# Swaps in a nanobody against an RsmG family methyltransferase

The target is an RsmG family class I SAM-dependent methyltransferase from Neosynechococcus sphagnicola.

Target sequence: MARLQHLQTTLQLKNLRPLVGRSEQVGQLPPHRGAYDLALVRAVGTASVCVEYALPLLRERGVAILYRGQWTGEDTTALAPVVEQLGGRITAIEAIVTPISQSIRHYVSLEKQRSTPADFPRAVGIPAKYPL

Starting nanobody, numbered sequentially along the chain: QVQLQESGGGLVQAGGSLRLSCKASGILVNLFVMTWYRQAPGKERELVALITIPGLTDTVDSVKGRFTISRDNVQNTVYLEMNNLKPEDTAVYYCNALDMFDDVDYWGQGTQVTVSS

Modelled complex:
């Protein structure tokens, strides 16, 4: 069972078995739903969309790490109820300065606490159009 | 200029141990997702172990319990401790640094590990 998954569409890390498909579809499939210890998520829209993609894949106590640019207390306040709705908890928010681009970036760590409700992830396209 | 230099490979008998090192320059290893990959002749390159920016680690099932990734931020070096080596672990081992923010990665030149039966 793969322990690390980067679920950007068509993105493939060398030497991982790639999952080709939309994150919304993969998150509903029994071999993948609740199956992973760790999800690393690049920014692909709003933070709530990233959470809806990642949390359904994690087993309880699994960790998601969102890699974001700007991040404020308002962003945390907005994201926290979405994370709770999807069965998780925000555990850390850290700022770093990237050495290559010399920009301030953030990573947001989430922990899966309980099962994500079966309705999530929603149908293909819906999370991007109507973020929670 | 970013450079990743692997070392510590060699010939070892089955059941033996090796410690691989990946010394980085031009980047700080704690600001990248650092990964060890390996590639045996005629096979696809495969992930072996990674360590995330916060320091969480993961390994593939085939080496779980035998291989451990770690990093030393002072020495700017990532390690792969390999124990109970098997002939199927024979491969070139590569260090990779992935910038999750800018989607750029860097590779070392590799170090050969050969496990004789």
């Amino acid at each position: 069972m793969a322990r690390l998954q980067h679920l950007q569409t068509t993105l493939q890390l060398k030497n991982l078995r790639p999952l080709v498909g939309r994150s919304e579809q993969v998150g509903q499939l029994p071999p993948h739903r609740g199956a992973y210890d760790l999800a690393l998520v690049r920014a692909v829209g709003t933070a709530s969309v990233c959470v809806e993609y990642a949390l359904p894949l994690l087993r309880e106590r699994g960790v998601a790490i969102l890699y974001r640019g700007q991040w404020t207390g308002e962003d945390t306040t907005a994201l926290a109820p979405v994370v709770e709705q999807l069965g998780g908890r925000i555990t850390a928010i850290e700022a770093i300065v990237t050495p290559i681009s010399q920009s301030i970036r953030h990573y947001v760590s989430l922990e899966k606490q309980r099962s994500t409700p079966a309705d999530f992830p929603r149908a293909v396209g819906i999370p991007a159009k109507y973020p929670l | 200029q970013v450079q990743l230099q692997e070392s510590g490979g060699g010939l070892v008998q089955a059941g033996g141990s090796l410690r691989l090192s990946c010394k980085a320059s031009g980047i700080l290893v704690n600001l990248f997702v650092m990964t060890w990959y390996r590639q045996a002749p005629g096979k696809e390159r495969e992930l072996v172990a990674l360590i995330t920016i916060p320091g969480l680690t993961d390994t593939v099932d085939s080496v779980k319990g035998r291989f451990t990734i770690s990093r030393d931020n002072v020495q700017n070096t990532v390690y792969l401790e390999m124990n109970n080596l098997k002939p199927e672990d024979t491969a070139v081992y590569y260090c990779n640094a992935l910038d999750m923010f800018d989607d750029v990665d860097y590779w070392g030149q590799g170090t050969q590990v050969t496990v004789s039966s």

All structures and outcomes here are computed predictions, not laboratory measurements.

## Val33Ala, Ile53Ser and Leu98Gly

The first variant combined Val33Ala, Ile53Ser and Leu98Gly, and predicted affinity decreased, so the starting nanobody remained the current lead. In CDR1, Val33 had rested against the target's Leu40, which alanine hardly reached. In CDR2, Ile53 had covered the target's Tyr67, Ile96 and Tyr107, while serine kept only Tyr107. CDR3 position 98 made no lasting contact either way. Lost hydrophobic packing was a plausible cause, though no single swap could be blamed.

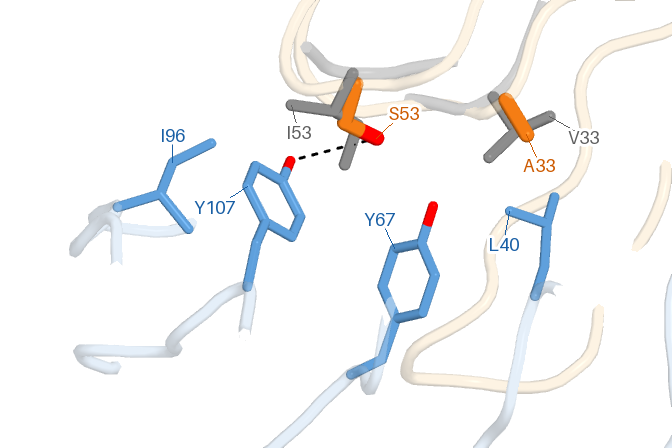
Ile53Ser and Val33Ala near target Leu40, Tyr67, Ile96 and Tyr107, with old side chains in gray, new ones in orange and target residues in blue. The close-ups each come from a single predicted structure, whose polar contacts are dashed; the discussion ignores those that don't recur across predictions.

## Phe101Leu

Phe101Leu, in CDR3, was predicted to be neutral and was not kept. The ring had lain against the target's Tyr67, Ile96, Thr98, Arg105 and His106. Leucine retained only Arg105 but made a backbone hydrogen bond to target Arg42. The nanobody also shifted, bringing its Leu28 onto target Pro99, and these gains may have offset the losses.

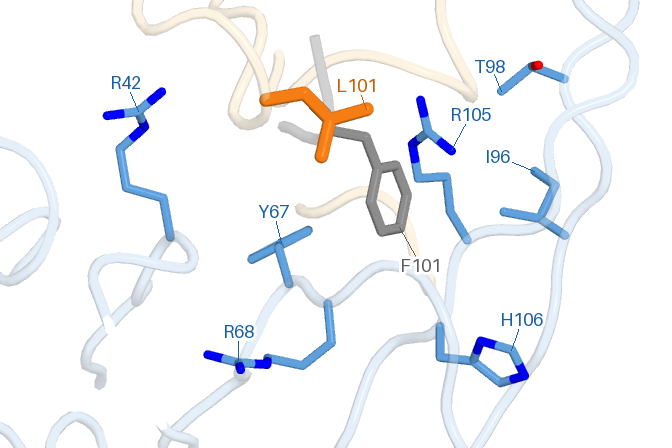
Phe101Leu with target Arg42, Tyr67, Ile96, Thr98, Arg105 and His106.

## Leu50Arg and Asp102Glu

The variant carrying Leu50Arg and Asp102Glu was expected to be a weaker binder than the current lead. CDR2 position 50 moved from the target's Leu38 to its Leu40, while glutamate in CDR3 preserved the salt bridge to target Arg105. Placing a charge against leucines may have been costly, although the swaps were not separated. The shifted nanobody gained a salt bridge from its Asp61 to target Lys14, evidently too little to compensate.

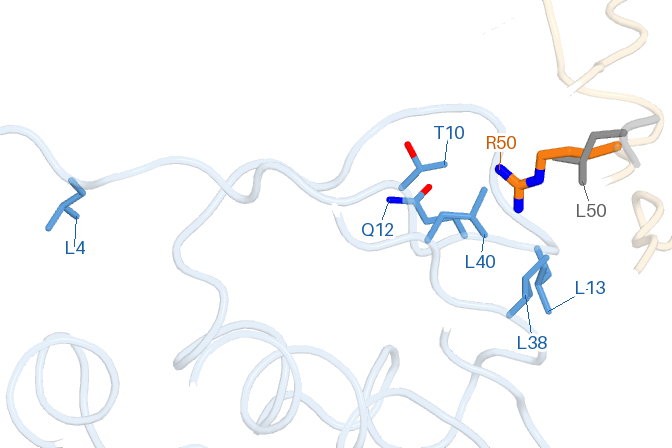
Leu50Arg with target Gln12, Leu38 and Leu40.

## Pro54Arg

Pro54Arg, in CDR2, left predicted affinity about unchanged and was set aside. Arginine kept proline's contacts with target Ile65 and Tyr107, adding a salt bridge to Glu94 and a hydrogen bond to Ser109. As the pose moved, the nanobody's Asp103 paired with target Arg42, but its Met100 lost a backbone hydrogen bond to that residue. The new polar contacts may only have repaid that loss and the cost of shedding water.

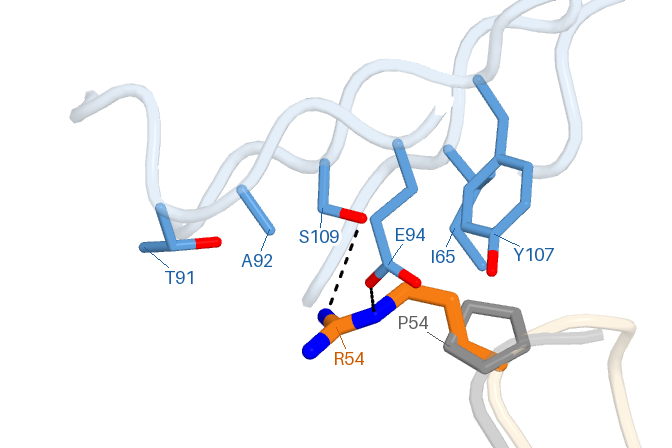
Pro54Arg with target Ile65, Glu94, Tyr107 and Ser109.

## Leu50Ser and Phe101Ile

Together, Leu50Ser and Phe101Ile were predicted to be strongly deleterious. No reliable pose emerged, so the new contacts could not be read. The swaps shrank both the leucine on target Leu38 and the ring beside target Tyr67 and Ile96, perhaps weakening two separate footholds at once.

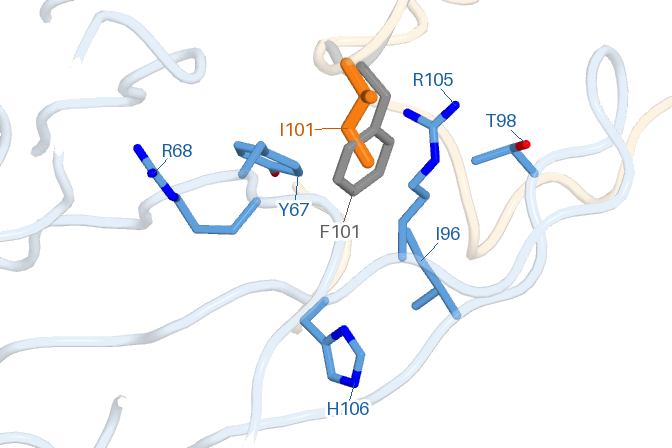
Phe101Ile with target Tyr67, Ile96, Thr98, Arg105 and His106.

## Ile53Phe

With Ile53Phe alone, predicted affinity increased, and this variant became the current lead. Phenylalanine kept the target's Ile96 and Tyr107 and traded Tyr67 for Glu94, suggesting that a broad ring suited this stretch of strands. The nanobody also resettled: its Thr52 left target Ile65 and hydrogen-bonded to Tyr67, its Asp99 paired with target Arg105, and its Leu28 replaced Leu31 on target Pro99. Some of the benefit may have come from that rearrangement.

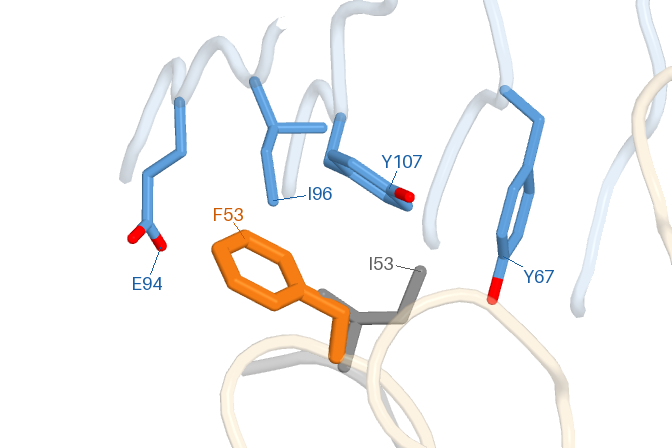
Ile53Phe with target Tyr67, Glu94, Ile96 and Tyr107.

## Leu31Asn, Phe101Ala and Asp102Asn

Predicted affinity decreased sharply when Leu31Asn, Phe101Ala and Asp102Asn were added to the current lead. CDR1 position 31 exchanged packing on target Ile96 for a backbone hydrogen bond to Tyr107. Phe101 had touched the target's Tyr67, Arg68, Arg105 and Tyr107, whereas alanine reached only Tyr67. Position 102 lost its charge and a marginal contact with target Arg105, and the bonds made by nanobody Thr52 and Asp99 disappeared too. The combined loss of nonpolar surface and charge pairing probably explained the drop.

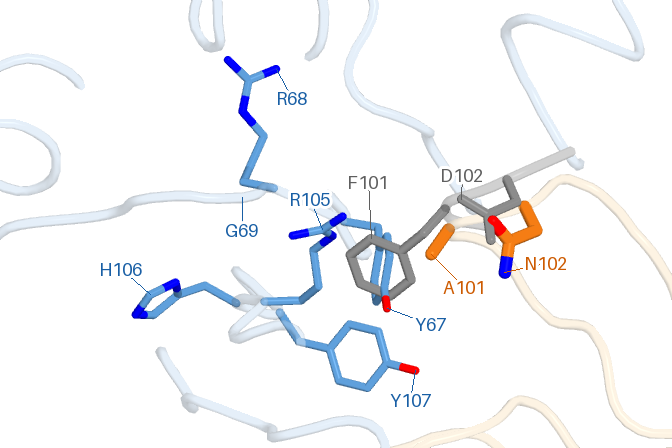
Phe101Ala and Asp102Asn with target Tyr67, Arg68, Arg105 and Tyr107.

## Leu31Tyr and Met100Leu

The pair Leu31Tyr and Met100Leu was predicted to be harmless, but offered no advantage and left the current lead in place. Tyrosine extended from target Ile96 onto Thr98 and Pro99, with a backbone hydrogen bond to Tyr107. In CDR3, leucine held target Leu40 and Tyr67 but gave up methionine's contacts with Val41 and Arg42. The nanobody's Phe101 gained packing while its Asp99 salt bridge broke, so gains and losses appeared to cancel.

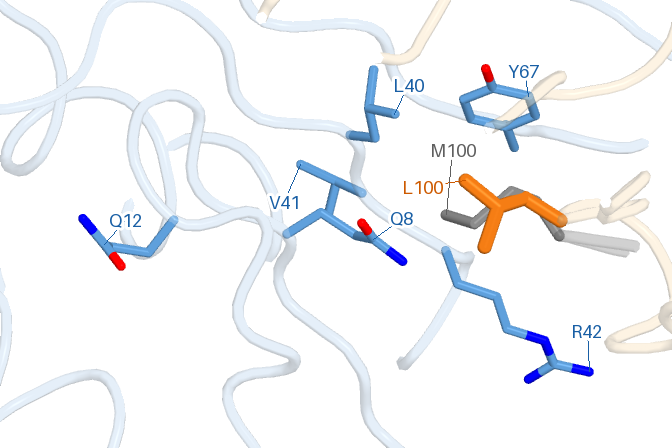
Met100Leu with target Leu40, Val41, Arg42 and Tyr67.

## Phe101Leu with Phe53 in place

Made on the current lead, Phe101Leu was predicted to be harmful. Leucine still touched the target's Tyr67, Arg68 and Arg105 but lost Tyr107. Unlike in the starting nanobody, no shift or new contact made up for the missing ring, which may explain why the same swap fared differently.

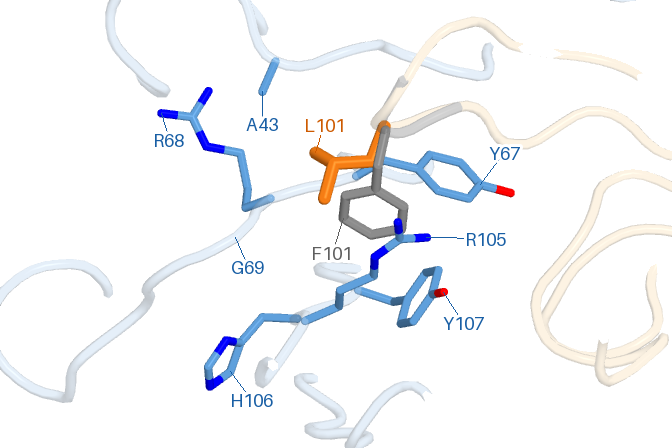
Phe101Leu with target Tyr67, Arg68, Arg105 and Tyr107.

## Leu31Tyr, Met100Leu and Val104Phe

A variant with Leu31Tyr, Met100Leu and Val104Phe was expected to be a stronger binder, and it became the current lead. Tyr31 lay on target Thr98 and Pro99, and Leu100 on target Leu40 and Tyr67. In CDR3, Val104 had made no lasting contact, but phenylalanine reached Ile100 in a target loop. Because the other two swaps had been neutral as a pair, the gain pointed to Val104Phe, at least in their company, probably through added hydrophobic contact.

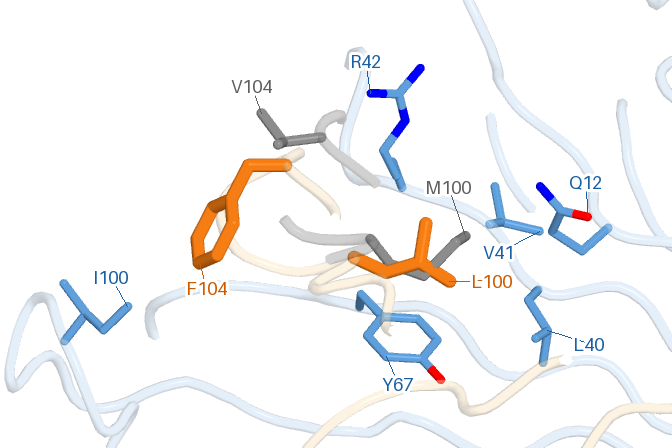
Met100Leu and Val104Phe with target Leu40, Arg42, Tyr67 and Ile100.

## Pro54Asn and Asp58Ser

Two CDR2 swaps, Pro54Asn and Asp58Ser, were jointly predicted to be beneficial and were carried forward in the current lead. Pro54 had by then lost steady contact, and asparagine only grazed target Ile65. Asp58 had touched target Lys14 but sat near the like charge of Asp37. Serine instead hydrogen-bonded to that aspartate and packed against target Leu38. The nanobody's Thr52 and Phe53 also settled onto target Ile65, although its Thr52 hydrogen bond and Asp103 salt bridge were lost. Relief of repulsion was a likely explanation, but neither swap was tried alone.

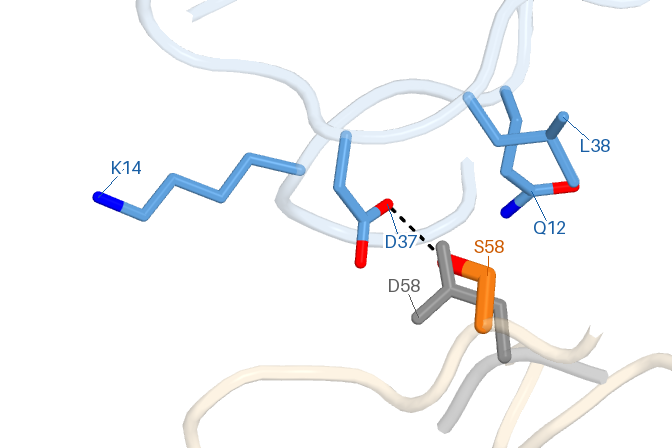
Asp58Ser with target Gln12, Lys14, Asp37 and Leu38.

## Tyr31Leu, Phe53Ile and Leu100Met

Restoring three starting residues with Tyr31Leu, Phe53Ile and Leu100Met caused a large decrease in predicted affinity. Position 31 lost target Thr98 and Pro99, and position 53 exchanged target Ile65 and Glu94 for Tyr67. Methionine touched more of the target than leucine had, including Gln12, but the nanobody's Ser58 came away from target Asp37 and Leu38. The result fitted the earlier advantage of Phe53, without showing each swap's share.

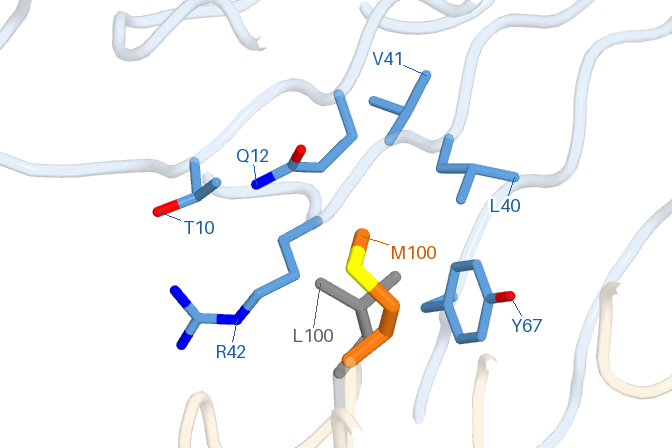
Leu100Met with target Gln12, Leu40, Arg42 and Tyr67.

## Thr57Tyr

Thr57Tyr was predicted to be neutral and was not adopted. Neither side chain at this CDR2 position made lasting contact with the target, so the ring apparently had nothing to bury itself against.

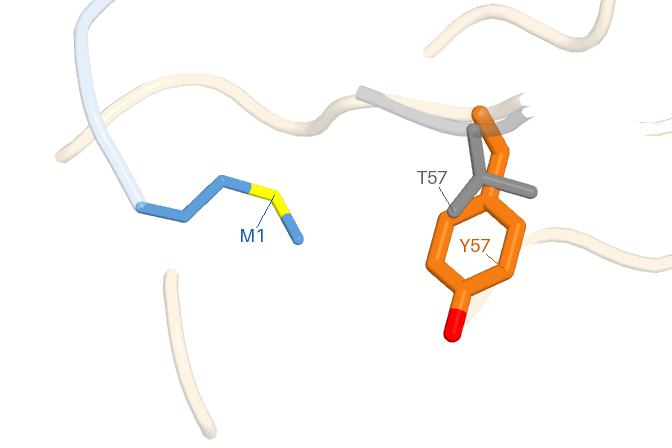
Thr57Tyr with target Met1.

## Thr57Tyr and Leu98Thr

Combining Thr57Tyr with Leu98Thr also left predicted affinity near that of the current lead. Neither position engaged the target steadily before or after. The nanobody's Asp103 regained its salt bridge to target Arg42, but without a clear benefit, and the variant was dropped.

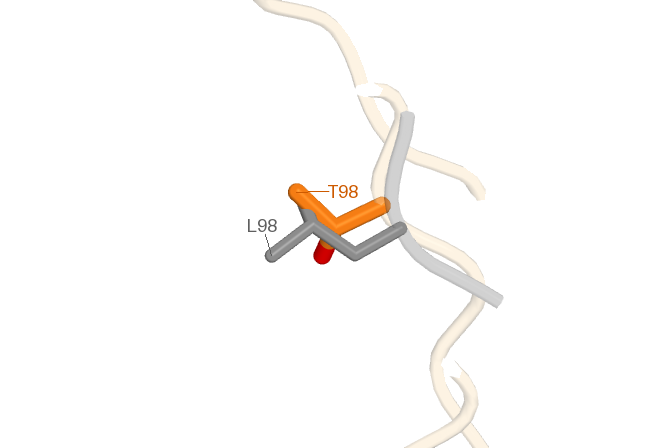
Leu98Thr, with no target residue near enough to be drawn.

## Thr52Val

The CDR2 swap Thr52Val was predicted to be harmless, with no gain over the current lead. Threonine had touched target Leu40 and Ile65, while valine kept only Leu40. The side chains are similar in shape, and the hydroxyl no longer bonded to target Tyr67, so there was probably little to lose.

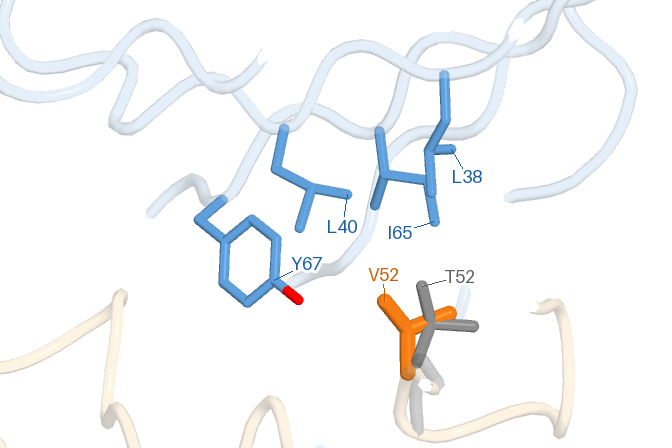
Thr52Val with target Leu38, Leu40, Ile65 and Tyr67.

## The best design

The best design carried Leu31Tyr, Ile53Phe, Pro54Asn, Asp58Ser, Met100Leu and Val104Phe. It was expected to be a much stronger binder than the starting nanobody, and its interface was modelled with confidence.

Final sequence: QVQLQESGGGLVQAGGSLRLSCKASGILVNYFVMTWYRQAPGKERELVALITFNGLTSTVDSVKGRFTISRDNVQNTVYLEMNNLKPEDTAVYYCNALDLFDDFDYWGQGTQVTVSS

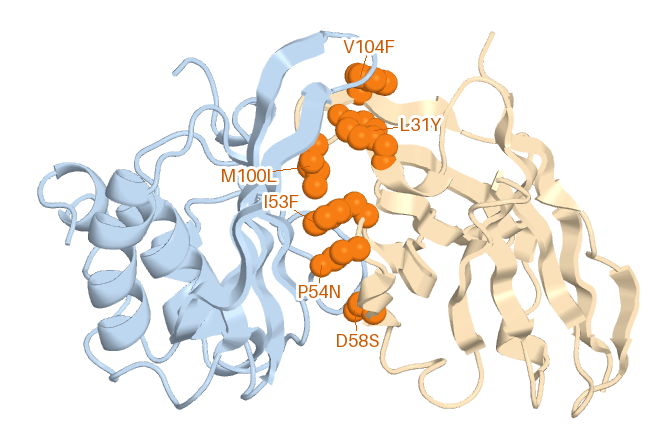
The whole final complex, with the target in pale blue, the nanobody in pale orange and side chains that differ from the start as orange spheres.

## What this target wants from a binder

The predictions favored broad nonpolar coverage of the target's strands and the adjoining loop, largely by aromatic side chains. The best-supported choices were nanobody Phe53 against target Ile65, Glu94 and Tyr107, Phe101 against target Tyr67, Ile96 and Arg105, and Phe104 against target Ile100. Nanobody Tyr31 covered target Ile96, Thr98 and Pro99, though its own contribution was never isolated. Around target Leu40, the favored designs kept hydrophobic residues at nanobody positions 33, 50 and 100.

At the polar margins, the predictions favored a small, uncharged hydrogen-bond donor at nanobody position 58, facing target Asp37, in combination with Asn54. The best design also kept nanobody Asp102 and Asp61 paired with target Arg105 and Lys14, respectively, although extra salt bridges did not reliably improve predicted affinity.

The changes to avoid were shrinking nanobody positions 53 or 101, particularly Phe101 once Phe53 was present, and, on evidence from combined swaps only, making position 50 polar or charged. Valine at nanobody position 52, tyrosine at 57 and threonine at 98 were tolerated but brought no predicted gain.